Designing a minibinder for a cytidyltransferase-like domain-containing protein

The target is a cytidyltransferase-like domain-containing protein: MTKVMLFGTFDILHPGHEYVFKQARRYGDHLTVVIARDATVLKIKKHCPVNSEKERVKNLKKTGLVNKVVLGNLGDKLVVVKKAKPNIIVLGYDQNNFIDELRAEFPKIKIVRLKSYYPKKYKSSLMTNYEKNSATHRHHQ

The starting minibinder: GMSEEELLEEALERFREMFREAGLEPYFEKFKGYAKMNFYKVKRLMPGLSDKEVLEVVDQIAKDTFFH

Co-folded model of the target and the binder:
């Protein structure tokens, strides 16, 4: 079993996130997603998420694209890595702060970088019900 | 500087560009309400920011909400 782990806030989900999860699943057969705590997001980003950590966990589980969803630690963010012992960690290109720490502590874990980019030719095959529920009615009256 | 309405339109155009670069431009209309809400929150809660700083903060909140 090849265990893959990735990290994020995953506040408001969209097909770009589903694409990233599908790409991460190509590296292994078990995907764990670590969701940032509300307090962690506030401390680092200086604003609260739209959805609470409980709602973000619930919403992510509903996608059916992730094997395990866990909350990150408030202190040492490496605790979840030490416990799960993933073979591969997937990071976005904006997660540079974490790379050096991971390489120093876990030199045997393979680190993969994924863009959030989503090729146009695959959009329709990855789309959700977002198109059926046009946001224009809620914002344009 | 820019009027509030002009600054909002610039913030929304920058938000559209984020979705375009991600290949998600058709979803901009669905989510633009969040960018608008965040713009007014930033203006209300951080009244000392320049126009440039408002746009940068709104951009960062959008990136955190949709792309992290």
């Amino acid at each position: 079993m090849t265990k893959v782990m990735l990290f994020g806030t995953f506040d408001i989900l969209h097909p770009g996130h589903e694409y990233v999860f599908k790409q991460a699943r190509r590296y292994g057969d078990h995907l764990t997603v670590v969701i940032a705590r509300d307090a962690t997001v506030l401390k680092i980003k200086k604003h609260c998420p739209v959805n609470s950590e409980k709602e973000r966990v619930k919403n992510l589980k509903k996608t059916g694209l992730v094997n395990k969803v866990v909350l990150g630690n408030l202190g040492d963010k490496l605790v979840v890595v030490k416990k799960a012992k993933p073979n591969i960690i997937v990071l976005g290109y904006d997660q540079n702060n974490f790379i050096d720490e991971l390489r120093a502590e876990f030199p045997k874990i393979k680190i993969v970088r994924l863009k959030s980019y989503y090729p146009k030719k695959y959009k329709s095959s990855l789309m959700t019900n977002y198109e059926k529920n046009s946001a224009t009615h809620r914002h344009h009256q | 500087g820019m009027s509030e309405e002009e600054l909002l339109e610039e913030a929304l155009e920058r938000f559209r560009e984020m979705f375009r670069e991600a290949g998600l431009e058709p979803y901009f209309e669905k989510f633009k309400g969040y960018a608008k809400m965040n713009f007014y929150k930033v203006k209300r809660l951080m009244p000392g920011l320049s126009d440039k700083e408002v746009l940068e903060v709104v951009d960062q909140i959008a990136k955190d909400t949709f792309f992290h």

Every structure here, and every verdict on whether a mutation strengthens binding, weakens it or leaves it alone, is computed rather than measured.

1. Q: With the starting design as the template, meaning the best binder so far, what does A22D in helix 1 do? A: It gives a predicted loss. Binder A22 makes a backbone-to-backbone hydrogen bond with target Y118. Aspartate has the same backbone atoms, so its added bulk or charge may be the trouble, but the mutant cannot be placed reliably on the target.

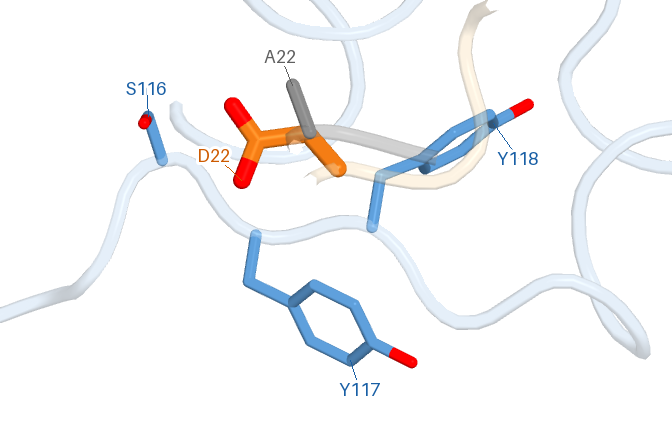
A22D overlaid on the template's pose, with the old side chain gray, the new one orange and target S116, Y117 and Y118 blue. In every panel, a dashed line is a polar contact in that particular model; only those that persist from model to model count as bonds in the text.

2. Q: What about G33E, in helix 2? A: The modelled interaction gets weaker. Binder G33 has no consistent contact with the target, and the mutant's placement is uncertain, so the contacts do not explain this result.

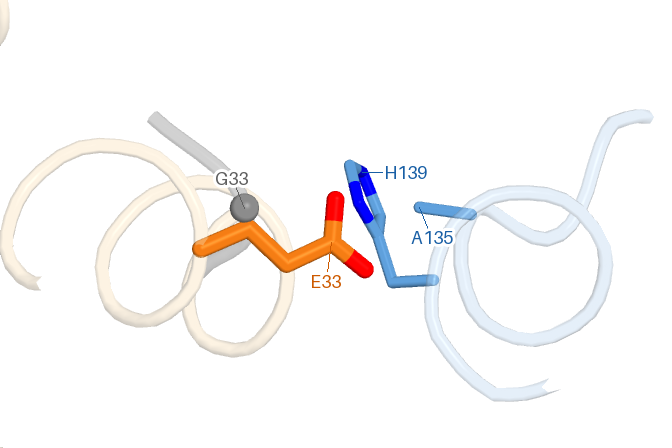
G33E overlaid on the template's pose, with target A135 and H139.

3. Q: How does F31L, in the same helix, fare? A: Predicted affinity is lower. Binder F31 rests against target I12 and Y130, while the leucine version finds no dependable binding arrangement. Leucine is also hydrophobic, which suggests that this position needs the reach and flat face of an aromatic ring.

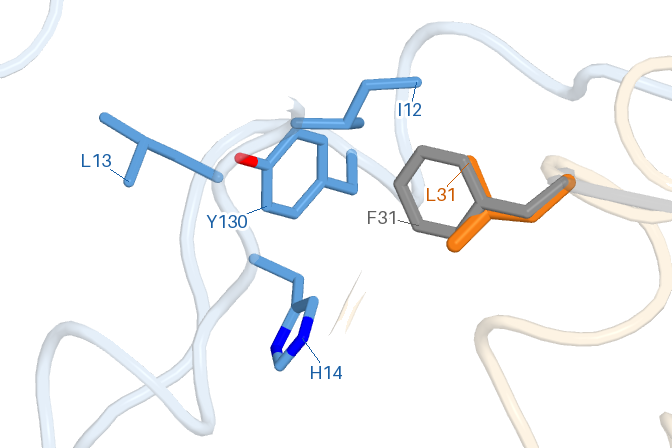
F31L overlaid on the template's pose, with target I12, L13, H14 and Y130.

4. Q: What follows from A22V+T65V, in helices 1 and 3? A: A predicted loss follows, with no reliable model of the complex. Binder T65 lies against target D11 and I12 and shares a backbone hydrogen bond with I12. Valine keeps threonine's shape without its hydroxyl, and at position 22 it adds bulk near target Y118. Either mutation could be responsible.

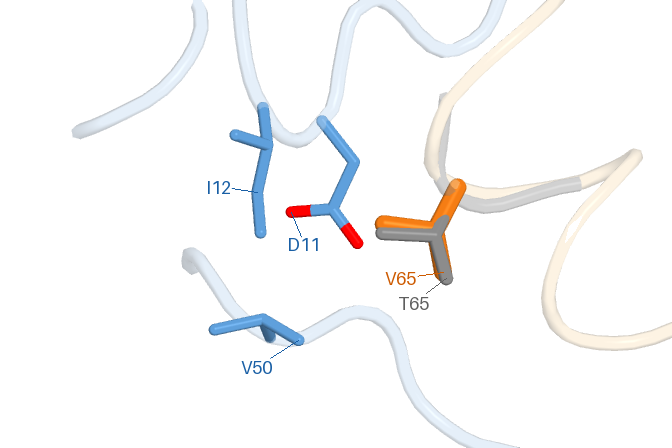
T65V overlaid on the template's pose, with target D11, I12 and V50.

5. Q: And Y27K+F67N, in helices 2 and 3? A: This pair weakens the modelled interaction. Binder Y27 meets target P15, M127 and Y130, and binder F67 meets target H14. Trading both rings for polar side chains plausibly removes useful packing, though the mutant's contacts are uncertain and the two effects cannot be separated.

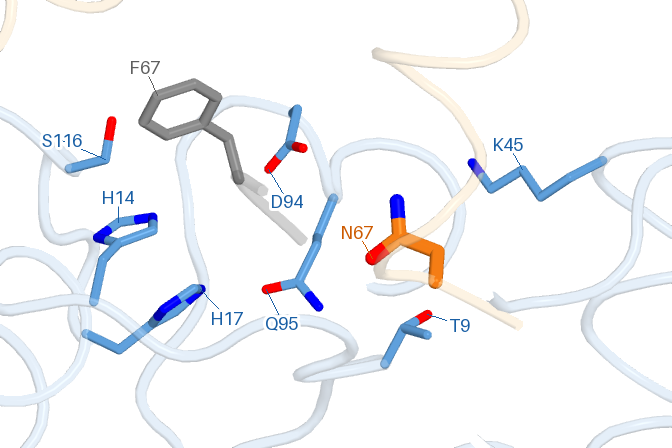
F67N overlaid on the template's pose, with target residues including H14, H17 and D94.

6. Q: What does H68G do at the binder's C-terminus? A: It brings a large predicted gain and enters the template. Binder H68 touches and hydrogen-bonds target D94, besides making backbone hydrogen bonds with target T9 and F10. Glycine keeps only the backbone bonds, and the binder shifts on the target. Perhaps a small, flexible end fits well enough to outweigh the lost side-chain contact.

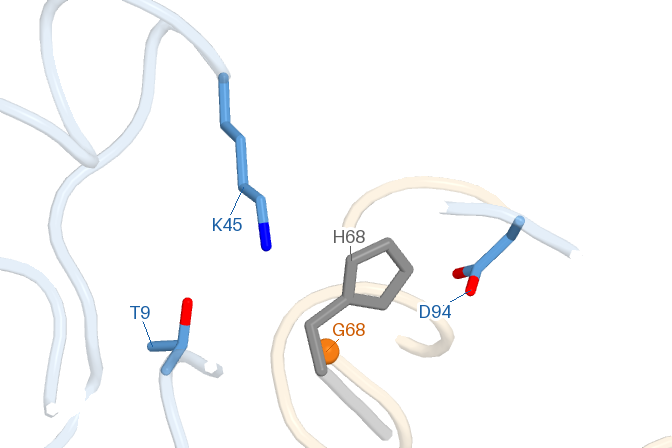
H68G with target T9, K45 and D94.

7. Q: With G68 in place, what comes of F66Q in helix 3? A: Predicted affinity is much lower, and no trustworthy placement emerges. Binder F66 nestles against target I12 and H14 while its backbone hydrogen-bonds H14 and H17. Glutamine could offer the same backbone bonds, so the hydrophobic ring probably helps hold this segment in position.

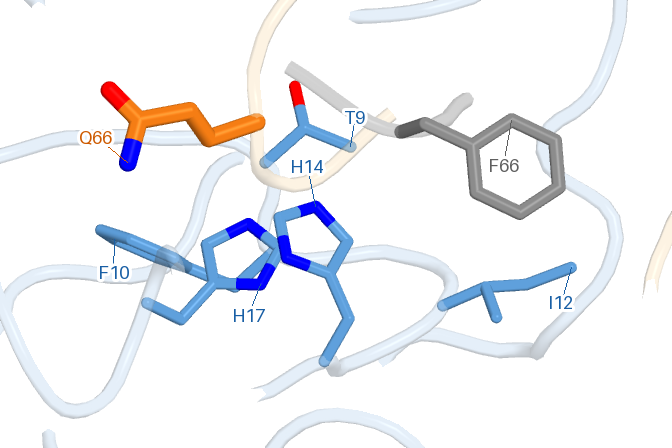
F66Q overlaid on the template's pose, with target residues including I12, H14 and H17.

8. Q: Where does K30E+D64G, in helices 2 and 3, lead? A: It leads to a large predicted loss and an ill-defined complex. Binder K30 has no regular target partner, but D64 lies against target K45 and H47, forming a salt bridge with the first and a hydrogen bond with the second. Glycine cannot supply those side-chain bonds and may loosen the helix, although the charge reversal at 30 could also contribute.

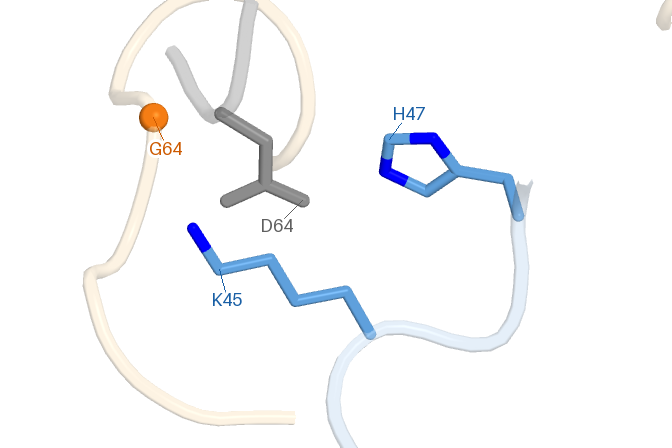
D64G overlaid on the template's pose, with target K45 and H47.

9. Q: What is the effect of F67Y, in helix 3? A: The modelled interaction gets much weaker. Binder F67 leans on target H14, and tyrosine adds only a hydroxyl. There may be no room or bonding partner for that group, but the mutant is placed too uncertainly to tell.

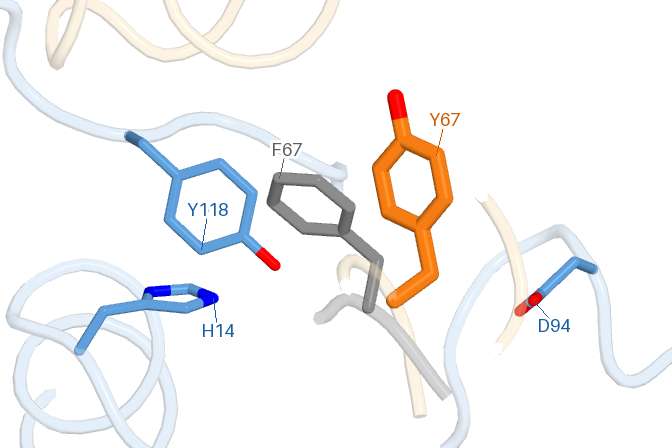
F67Y overlaid on the template's pose, with target H14, D94 and Y118.

10. Q: How about N38H, in helix 2? A: The predicted gain is large, and H38 joins G68 in the template. Binder N38 has no lasting target contact, and histidine only grazes target V50. However, the binder repositions: its V42 now meets target Y130, and its L45 touches target S134 and makes a backbone hydrogen bond to target N133. The benefit therefore seems indirect, arising from contacts away from the mutation.

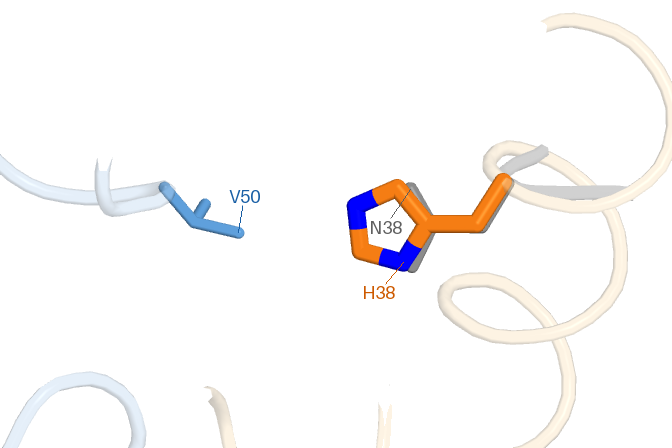
N38H with target V50, the earlier binder overlaid on the new pose.

11. Q: What happens with K41H, further along that helix? A: Predicted affinity is lower. Binder K41 brushes target Y130 and S134, whereas histidine keeps no consistent contact. Lysine's reach or charge may help, though such light contacts are a thin explanation.

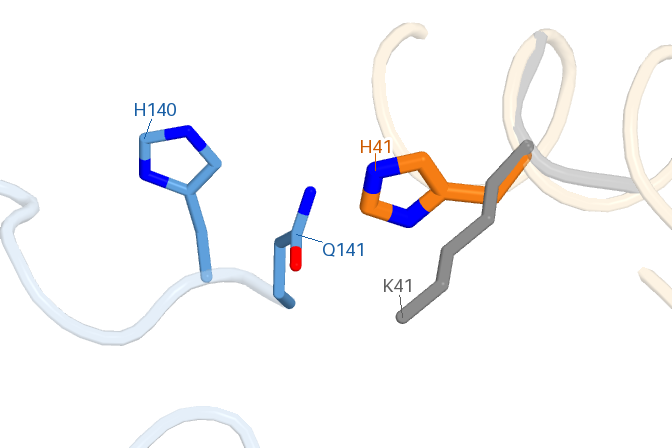
K41H with target H140 and Q141, the earlier binder overlaid on the new pose.

12. Q: What does K63F do in helix 3? A: It causes a large predicted loss. Binder K63 rests on target P119, while phenylalanine only skims target Y118 and P119. The binder shifts, so that its Q60 loses packing with target Y122, and its D64 with target K45 and H47. New contacts, from binder V57 to target Y130 and from the binder's G68 backbone to target H17, apparently do not compensate.

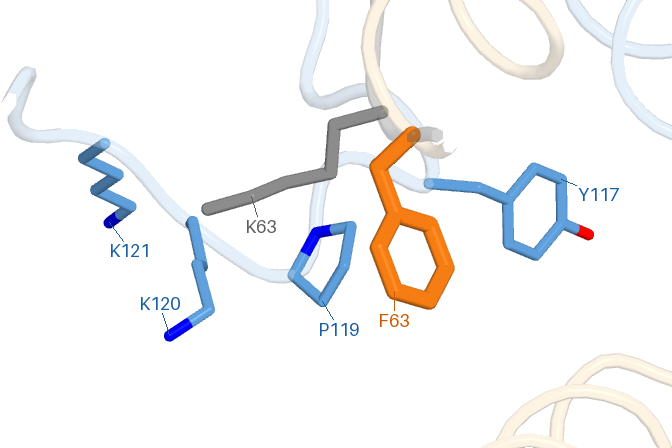
K63F with target Y117, P119, K120 and K121.

13. Q: How does F31Y+K63Y, in helices 2 and 3, fare? A: The modelled interaction gets stronger, and the template takes both mutations. Binder Y31 keeps the contacts that F31 now has with target I12 and H14, and adds a hydrogen bond to the backbone of target L13. Binder Y63 retains target P119, adds packing with Y118 and hydrogen-bonds D94. Binder M37 also reaches target V50. Each hydroxyl seems to find a partner, which may distinguish Y63 from F63, but neither mutation can take the credit alone.

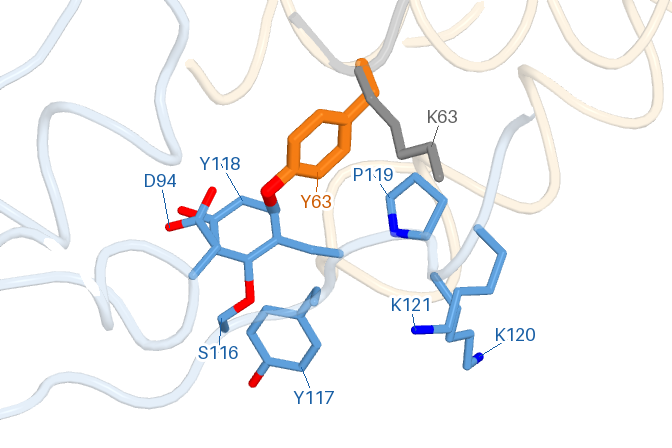
K63Y with target residues including D94, Y118 and P119.

14. Q: What results from V42I+Y63T, in helices 2 and 3? A: Predicted affinity is far lower, with no convincing bound arrangement. Threonine is probably too short to replace binder Y63 against target D94, Y118 and P119. The larger isoleucine might also crowd the spot where binder V42 meets target Y130, and this step cannot separate the two.

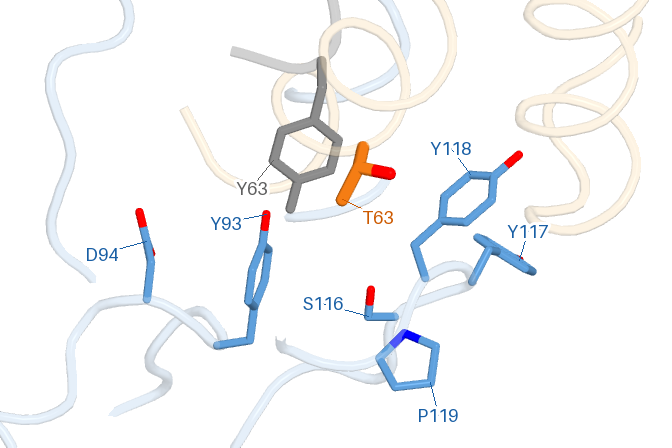
Y63T with target residues including D94, Y118 and P119.

15. Q: And Y31N, in helix 2? A: The predicted loss is large, and the mutant has no well-defined position. Asparagine can form hydrogen bonds, but probably cannot both cover target I12 and H14 and reach the L13 backbone as binder Y31 does. Together with F31L, this points to a need for an aromatic ring.

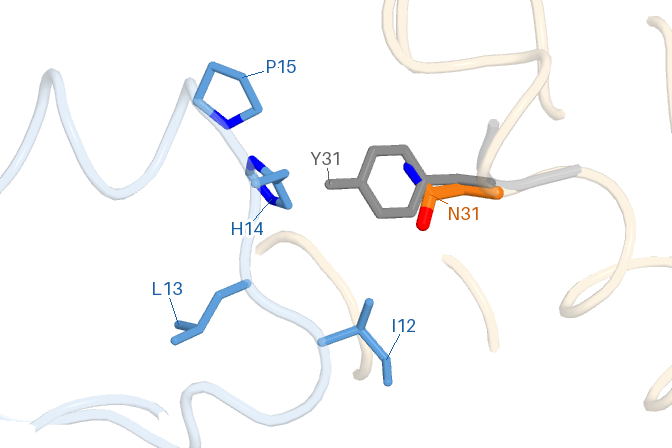
Y31N overlaid on the template's pose, with target I12, L13, H14 and P15.

16. Q: What does D64N, in helix 3, change? A: It weakens the modelled interaction. Asparagine still touches target K45, but loses the salt bridge to it and all contact with target H47. Elsewhere, binder M37, V57 and G68 lose their contacts with target V50, M127 and T9, respectively. Since the two side chains are nearly the same size, the negative charge is likely what matters.

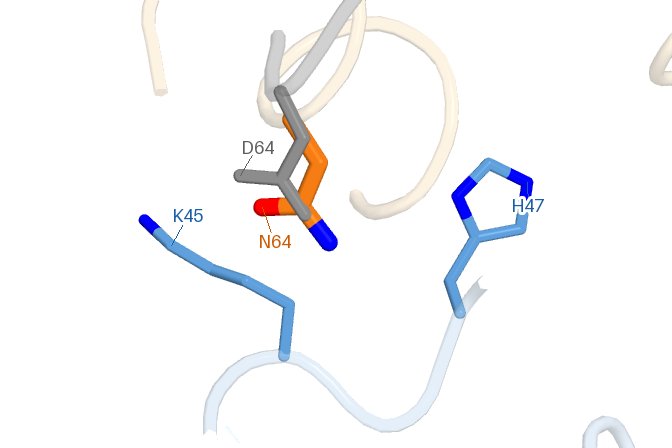
D64N with target K45 and H47.

17. Q: What about M46I, in the loop between helices 2 and 3? A: Predicted affinity is about the same, and the template keeps M46. Both side chains lie against target N129 and Y130, suggesting that either hydrophobic shape serves here.

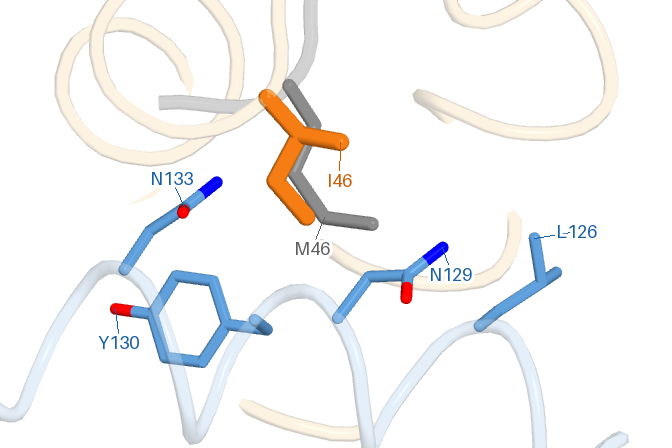
M46I with target L126, N129, Y130 and N133.

The best design is the template from step 13, carrying F31Y+N38H+K63Y+H68G. It shows a large predicted gain over the start, and its interface is modelled with confidence.

Its sequence: GMSEEELLEEALERFREMFREAGLEPYFEKYKGYAKMHFYKVKRLMPGLSDKEVLEVVDQIAYDTFFG

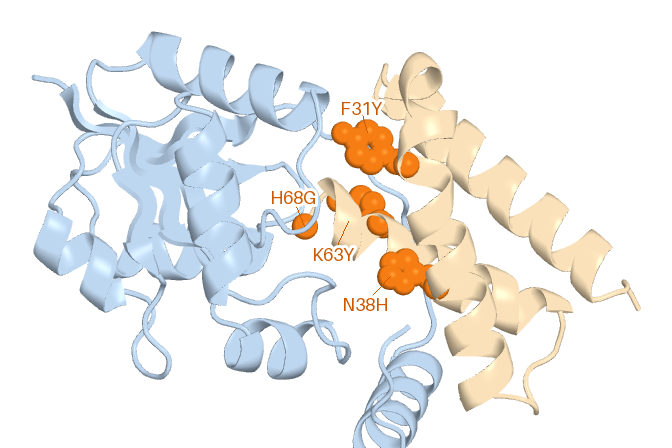
The whole final complex, with the target pale blue, the binder pale orange and the side chains that differ from the start as orange spheres.

So what does this target want from a binder? The predictions favor aromatic side chains around target I12 and H14, supplied by binder Y31, F66 and F67. Beside them, the backbone of binder T65, F66 and G68 hydrogen-bonds the target stretch from T9 to H17, with glycine preferred over histidine at the terminus. They also favor a negatively charged aspartate at binder 64, facing target K45 and H47, and tyrosines at binder 31 and 63, introduced together, which combine packing with hydrogen bonds to target L13 and D94.

Histidine at binder 38 is favored too, apparently for a pose that brings binder V42 and L45 against the target surface around Y130 and N133. Nearby, binder position 46 accepts methionine or isoleucine.

Within the binder, the predictions argue against removing the rings at 31 and 66, neutralizing 64, or placing tyrosine at 67 or phenylalanine at 63. They also disfavor A22D, G33E and K41H, for less clear reasons. On this target, an added polar group seems worthwhile where it finds a partner and leaves the aromatic packing intact.